A minibinder for an actinomycete GlcG/HbpS family heme-binding protein

The starting design was a 74-residue minibinder that laid its own strand alongside a strand of its target, a GlcG/HbpS family heme-binding protein from Actinomycetes. All structures and binding effects described here were inferred by computation, and none was observed experimentally.

Target sequence: MRPQFPTAAPPRPVPSRSAQQKAFTAVSWNAPTSQLVKRLDGAPHLADIPGTLFLAGGTPVTAKGGAPIAGIGVAGAPSGDLDEKYAQAGVAPQG

Starting design: QLYIDLSSSKPPPEVVIYLRSELSKKDFKKAMRAGKKAFKKMIEYFKRYGGLDEEELLEIEEEFEAYFDRLLNQ

In silico complex, binder last:
């Protein structure tokens, strides 16, 4: 289900494929996508998997015990490092 | 598979949460709180460096908070 946000005069709220794919990639491999992109040097065919995007900007959200429950994807900042910094802020400990 | 789009159609960075299926209420809330923190950090960027005017940022922030409150009150 894709919730509508907002209810008054909504734009066409289809999220960008980049942010969606980074979120999917991060949760699927349970790692920040910046770390996963380094894996392509030894396994370039990973980039061919549909729905994935091996670019910085994604990070997993984990439950206790480390199991991935969600991914956060960010796209459109001036750099992928900034995209991922914002995603990582979501999972950083408070303090 | 559930995508929750925290983006707007304007050109700030976009934030998307992809949820694994069959989450407990506790895990769903944890994922949503994580997305909220990422979104708020993104908004701090646009307040500091521009890209959207203040009125647009306030509208986006208000709409997000109302939407987020509705999701968490389930």
């Amino acid at each position: 289900m894709r919730p509508q946000f907002p209810t008054a005069a909504p734009p066409r709220p289809v999220p960008s494929r980049s942010a969606q794919q980074k979120a999917f990639t991060a949760v699927s491999w349970n790692a920040p996508t910046s770390q996963l992109v380094k894996r392509l040097d030894g396994a370039p065919h990973l980039a061919d998997i549909p729905g994935t995007l091996f670019l910085a900007g994604g990070t997993p959200v984990t439950a206790k015990g480390g199991a991935p429950i969600a991914g956060i994807g960010v796209a459109g900042a001036p750099s992928g490092d900034l995209d991922e910094k914002y995603a990582q802020a979501g999972v950083a400990p408070q303090g | 598979q559930l995508y929750i789009d925290l983006s707007s159609s304007k050109p700030p960075p976009e934030v998307v949460i992809y949820l694994r299926s069959e989450l407990s209420k506790k895990d769903f809330k944890k994922a949503m709180r994580a997305g909220k923190k990422a979104f708020k950090k993104m908004i701090e960027y646009f307040k500091r460096y521009g890209g959207l005017d203040e009125e647009e940022l306030l509208e986006i922030e208000e709409e997000f908070e109302a939407y987020f409150d509705r999701l968490l009150n389930q």

The binder's Glu14, Val16, Tyr18 and Arg20 formed backbone hydrogen bonds with the target's Ala75, Gly73, Gly71 and Ile69, respectively. The binder's first helix ran from the target's Ile69, past Val61 and Gly90, to Tyr86 and Pro78. Each step mutated one binder residue in the working design, meaning the best design up to that point.

The first step was Gly51Trp, at a loop glycine with no lasting target contact. In silico, affinity was on par with that of the starting design. The tryptophan found no steady partner either, and the glycine stayed.

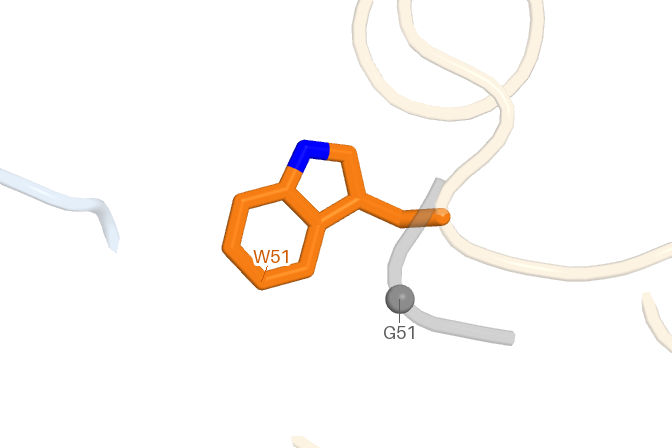
Gly51Trp, with no target residue near enough to draw; close-ups show the old side chain in gray, the new one in orange and target residues in blue. These views use one predicted model apiece and draw its polar contacts as dashes; the text goes by what most predictions agree on, which may be fewer bonds.

Glu63Arg reversed a charge in the second helix, where the glutamate had no stable contact with the target. The variant was predicted to bind about as tightly as the working design. The arginine was also unengaged, which may explain why the charge mattered little, and it was not kept.

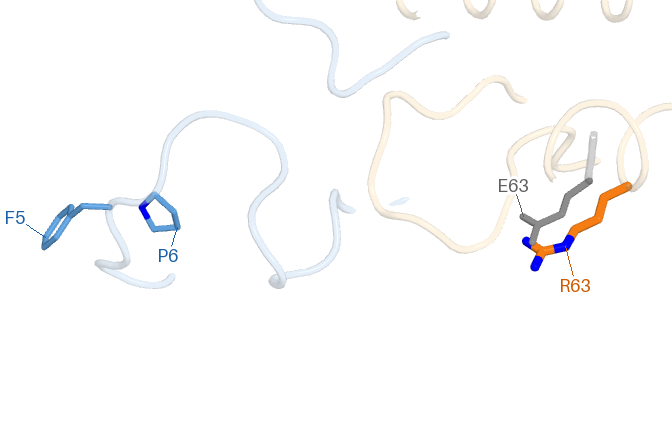
Glu63Arg, with the target's Phe5 and Pro6.

Phe64Gly removed the neighboring aromatic side chain, which had no regular hold on the target. With this mutation, predicted binding stayed put. The pose shifted: the binder's Glu14 gained the target's Ala19, while its Tyr3 and Pro13 left the target's Gln20 and Ala77. These changes apparently balanced or mattered little, and Phe64 remained.

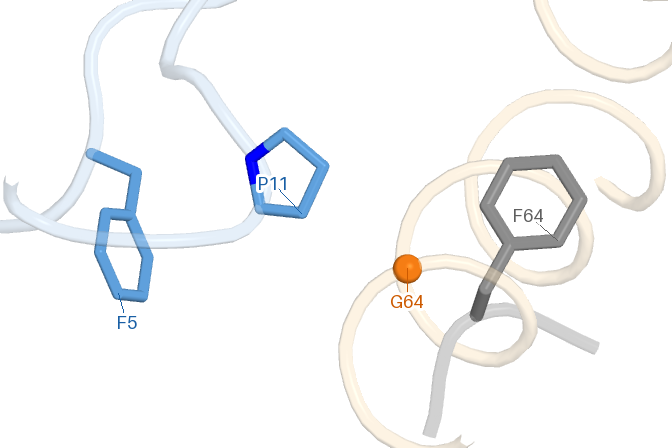
Phe64Gly, with the target's Phe5 and Pro11.

Tyr45Asp replaced a residue of the first helix that packed against the target's Pro78 and Tyr86. The variant likely ranked above the working design as a binder. The aspartate gave up Pro78 but formed a salt bridge with the target's Lys85, and both hydrogen-bonded to and packed against Tyr86. These polar pairings presumably outweighed the lost ring and a new proximity of like charges, the binder's Lys41 and the target's Lys85. Asp45 was carried forward.

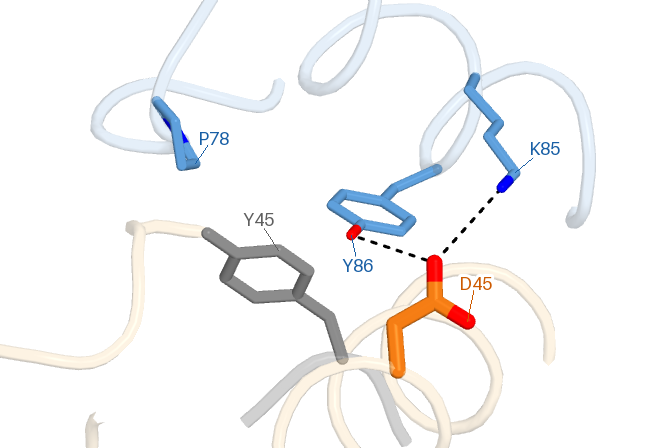
Tyr45Asp, with the target's Pro78, Lys85 and Tyr86.

Gly51Trp was then tried on the Asp45 background, where the glycine still had no steady partner. This time the mutation seemed to help predicted binding. The tryptophan packed on the target's Pro78 and Leu82, a nonpolar surface well suited to a broad ring, although the binder's Ala34 lost the target's Gly90. Tyr45 had previously rested on Pro78, so its replacement had probably opened the site. Trp51 joined the working design.

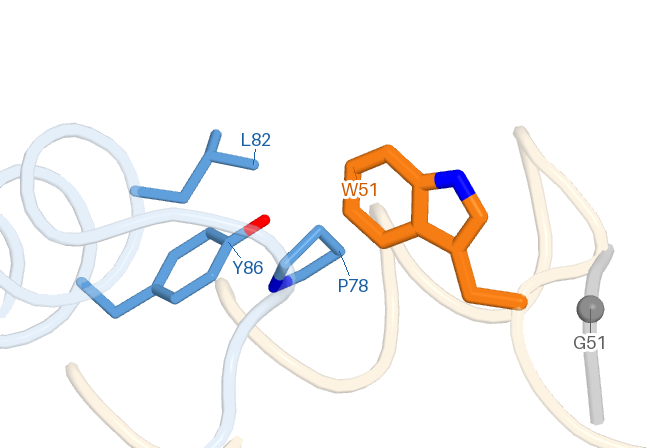
Gly51Trp, with the target's Pro78, Leu82 and Tyr86.

Glu14Thr altered a strand residue that packed on the target's Ser16, hydrogen-bonded to that residue's backbone and paired with Ala75. The variant was modelled as an equivalent binder. Threonine lost the bond to Ser16 but kept the backbone pairing and packed on the target's Pro15, Ser16 and Ala19, perhaps an even exchange. Glu14 was retained.

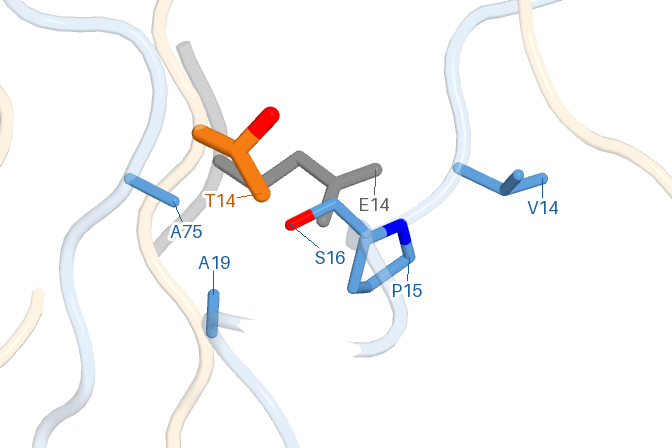
Glu14Thr, with the target's Pro15, Ser16, Ala19 and Ala75.

Pro11Gly loosened the loop before the strand, at a proline with no persistent target contact. Computed affinity matched that of the working design. The glycine made no steady contact either. The binder's Pro13, Ile17 and Lys30 picked up the target's Ala77, Ile72 and Val61, respectively, without evident benefit, and the mutation was set aside.

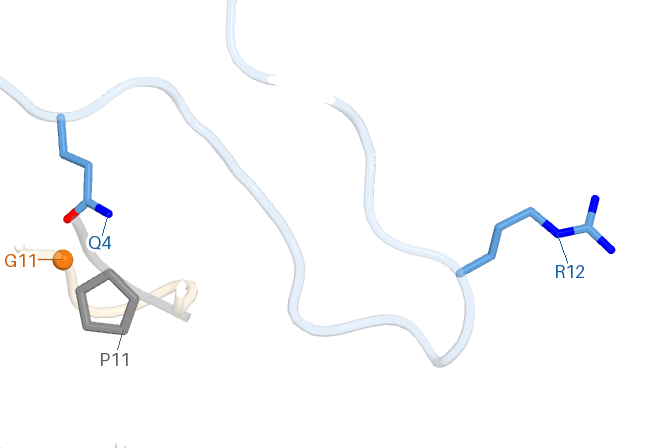
Pro11Gly, with the target's Gln4 and Arg12.

Lys37Arg changed a helix residue that lay against the target's Gly90 and hydrogen-bonded to the backbone of Ala92. The complex was predicted to be as tight as before. Arginine bonded to the backbone of Gly90 instead and packed on Gly90 and Gln94. Either long, basic side chain could apparently find a backbone partner here, and the lysine stayed.

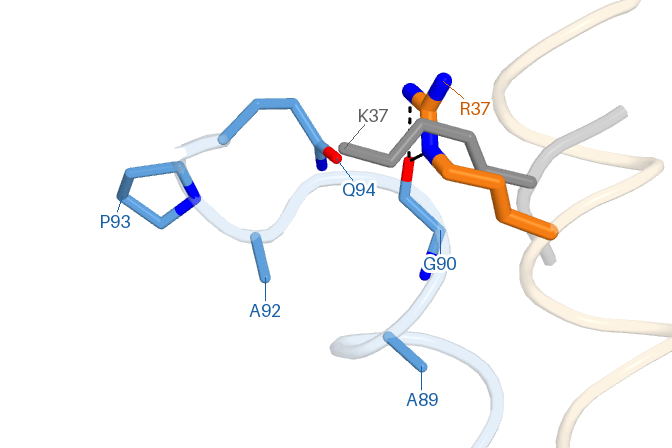
Lys37Arg, with the target's Gly90, Ala92 and Gln94.

Gly35Met added a side chain within the first helix, where the glycine only grazed the target's Ile72. Predicted binding went up. Methionine itself hardly touched Ile72, but the binder's Val15, Val16 and Ile17 gained packing on the target's Val74, Gly73 and Ala70, respectively. The effect was therefore probably indirect: methionine favors a helix more than glycine does, and may have filled space that helped seat the strand. Met35 was adopted.

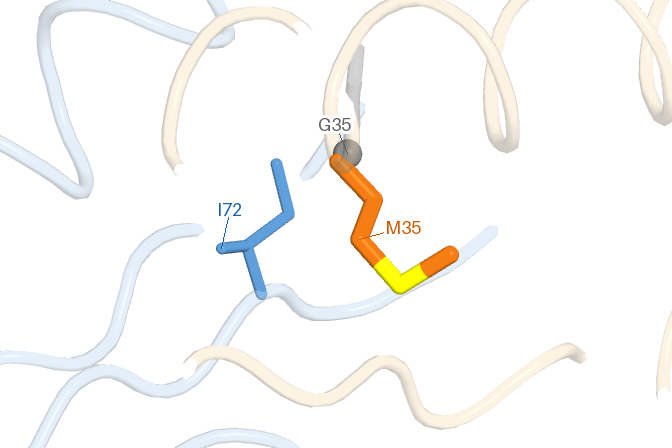
Gly35Met, with the target's Ile72.

Lys30Arg exchanged a residue that hydrogen-bonded to the backbone of the target's Thr62 and rested on Ile69. The variant likely ranked alongside the working design as a binder. Arginine reproduced both interactions, as might be expected of another long hydrogen-bond donor, while the binder's Glu14 slipped off the target's Pro15. Lys30 was kept.

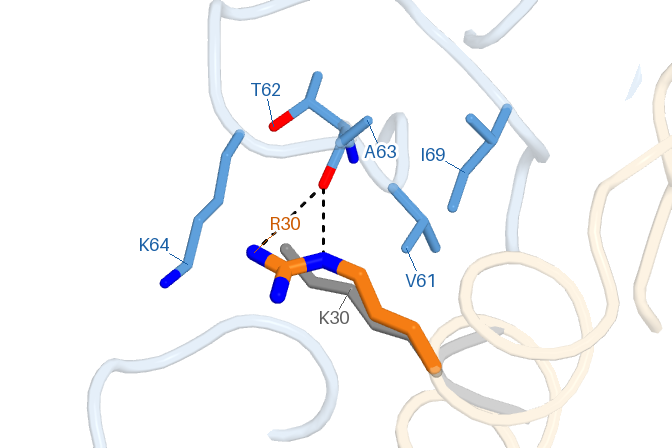
Lys30Arg, with the target's Thr62 and Ile69.

Ile17Leu reshaped a strand side chain that packed on the target's Ala70. The mutation appeared neutral for predicted binding. Leucine only brushed Ala70, Gly71 and Ile72, and the binder's Glu14 and Val16 lost their packing on the target's Pro15 and Gly73. These contacts seemed to count for little, and the isoleucine remained.

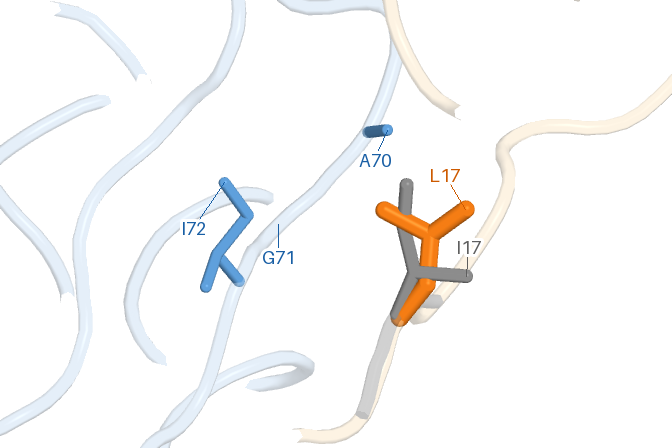
Ile17Leu, with the target's Ala70, Gly71 and Ile72.

Lys40Arg fell at a position in the first helix with no steady target partner. The variant was computed to bind as well as the working design. Arginine kept the charge and likewise engaged nothing consistently, so the design was left unchanged.

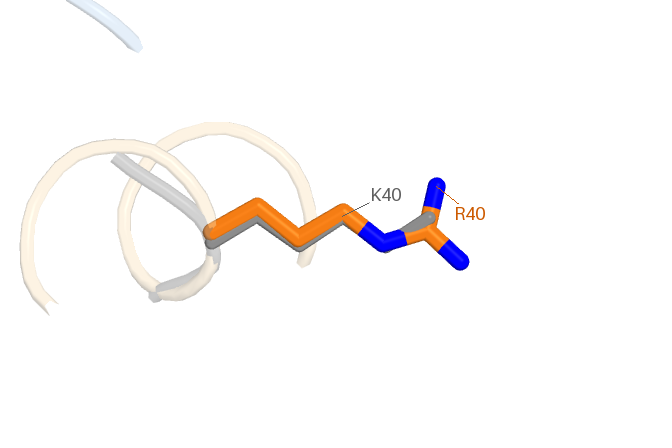
Lys40Arg, with no target residue near enough to draw.

Pro13Thr replaced the proline just before the strand, which sat against the target's Gly76. In silico, affinity declined sharply. Threonine hydrogen-bonded to the backbone of Gly76 and packed on Gly76 and Ala77, and some contacts appeared elsewhere. However, the binder's Phe46 lost the target's Ala77 and Pro78, and its Val16 lost packing on Gly73. Proline's rigid ring may have held this end of the interface in shape, a role that an added hydrogen bond could not fill. Pro13 stayed.

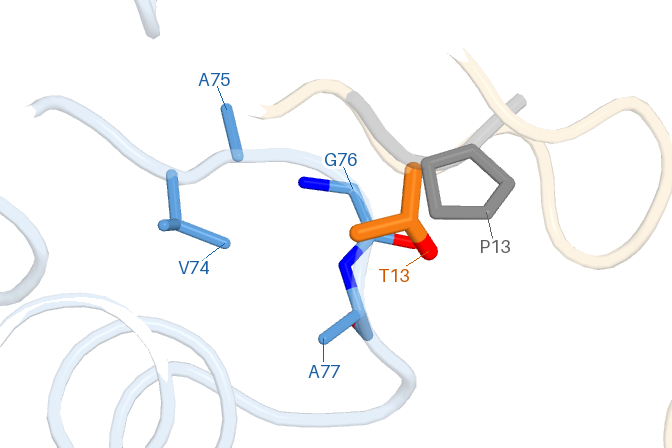
Pro13Thr, with the target's Gly76 and Ala77.

Val15Gln put a polar side chain in the strand, where valine packed on the target's Val74. The complex was predicted to be far less tight than that of the working design. Glutamine still reached Val74, but despite gains elsewhere the binder's Phe46 again left the target's Ala77 and Pro78, and its Val16 no longer packed on Gly73. A longer side chain with an amide probably fitted poorly in a nonpolar spot that suited compact, strand-favoring valine. The mutation was discarded.

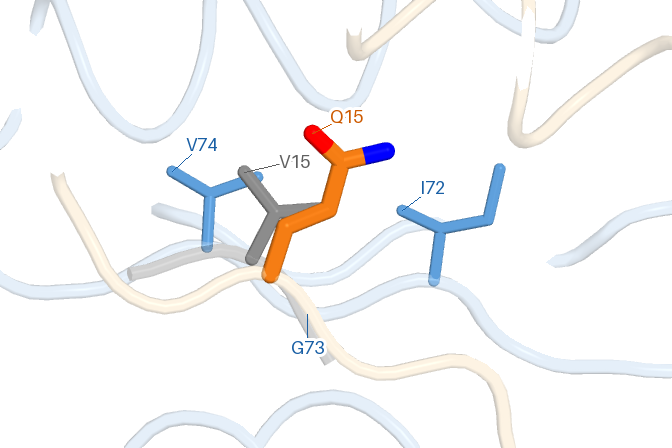
Val15Gln, with the target's Ile72, Gly73 and Val74.

Leu23Met changed a loop residue that leaned on the target's Ile69. Modelled binding held level. Methionine supplied similar nonpolar contact with Ile69, though the binder's Lys30 lost its own packing there. Leu23 was retained.

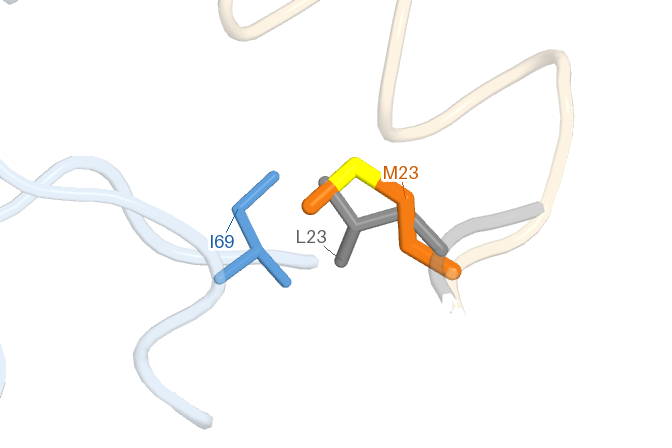
Leu23Met, with the target's Ile69.

Val16Ile enlarged a strand residue that packed on the target's Ala19, Gln20 and Gly73 and paired with the backbone of Gly73. The variant likely ranked level with the working design as a binder. Isoleucine kept everything except the packing on Gly73, so the extra carbon seemed to be tolerated without adding anything. It was not taken up.

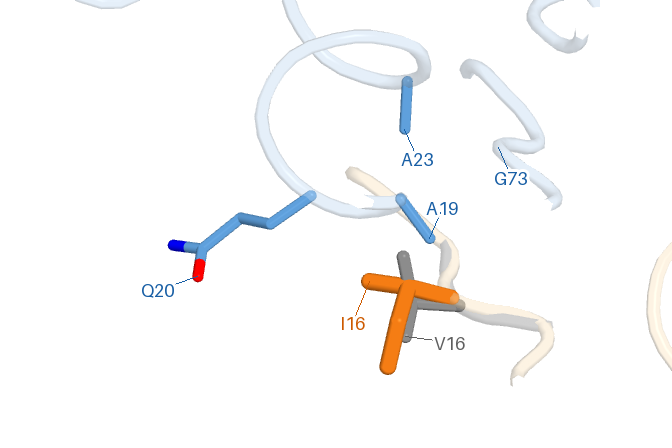
Val16Ile, with the target's Ala19, Gln20 and Gly73.

Val16Ala trimmed the same valine, with the same starting contacts. This mutation seemed to leave predicted binding unchanged. Like isoleucine, alanine lost the packing on the target's Gly73 but still touched Ala19 and Gln20 and kept the backbone bond. The main chain thus probably mattered more here than side-chain size, and Val16 stayed.

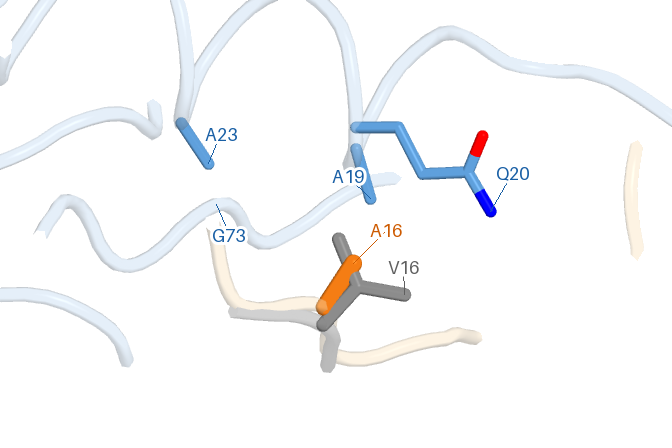
Val16Ala, with the target's Ala19, Gln20 and Gly73.

Arg20Met removed the charge from a loop residue that packed on the target's Val27 and Ile69, paired with the backbone of Ile69 and hydrogen-bonded to that of Pro68. The variant was predicted to be a comparable binder. Methionine lost the bond to Pro68, and the binder's Val16 lost packing on the target's Gly73, but the Val27 and Ile69 contacts survived. Arginine's aliphatic stem and backbone had presumably done most of the work, and Arg20 remained.

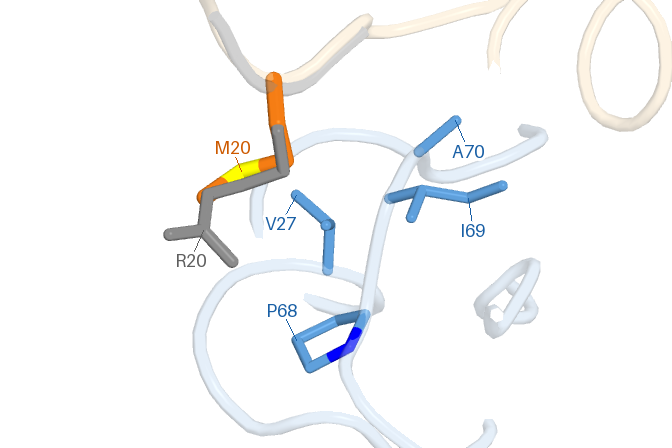
Arg20Met, with the target's Val27, Pro68 and Ile69.

The best design overall was Gly35Met/Tyr45Asp/Gly51Trp. It was predicted to bind far better than the starting design, and its interface was modelled with confidence.

Final design: QLYIDLSSSKPPPEVVIYLRSELSKKDFKKAMRAMKKAFKKMIEDFKRYGWLDEEELLEIEEEFEAYFDRLLNQ

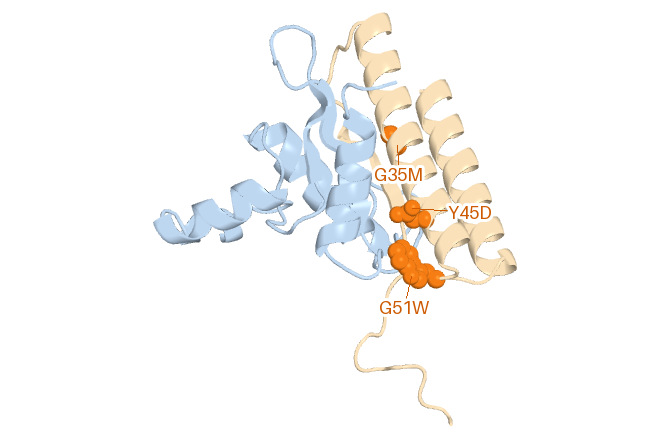
The whole final complex, with the target in pale blue, the binder in pale orange and the side chains that differ from the start as orange spheres.

The predictions favored a binder that paired its backbone with the target's strand from Ile69 to Ala75, with a rigid proline at binder position 13 and a compact, nonpolar valine at 15 against the target's Val74. Threonine at the first position or glutamine at the second was strongly disfavored, and each dislodged the binder's Phe46 from the target's Ala77 and Pro78. The binder's Tyr18 covered the target's Ala23, Phe24 and Val27, but its importance was not tested.

At the target's Leu82–Tyr86 helical face, the models preferred an acidic residue at binder position 45, facing Lys85 and Tyr86, and a large aromatic at 51, over Pro78 and Leu82. That aromatic helped only once tyrosine had gone from 45. Methionine was preferred to glycine at 35, probably as internal support. Elsewhere the models were permissive, accepting glutamate or threonine at binder position 14, the nonpolar residues tried at 16, 17 and 23, arginine or methionine at 20, and either lysine or arginine at 30 and 37.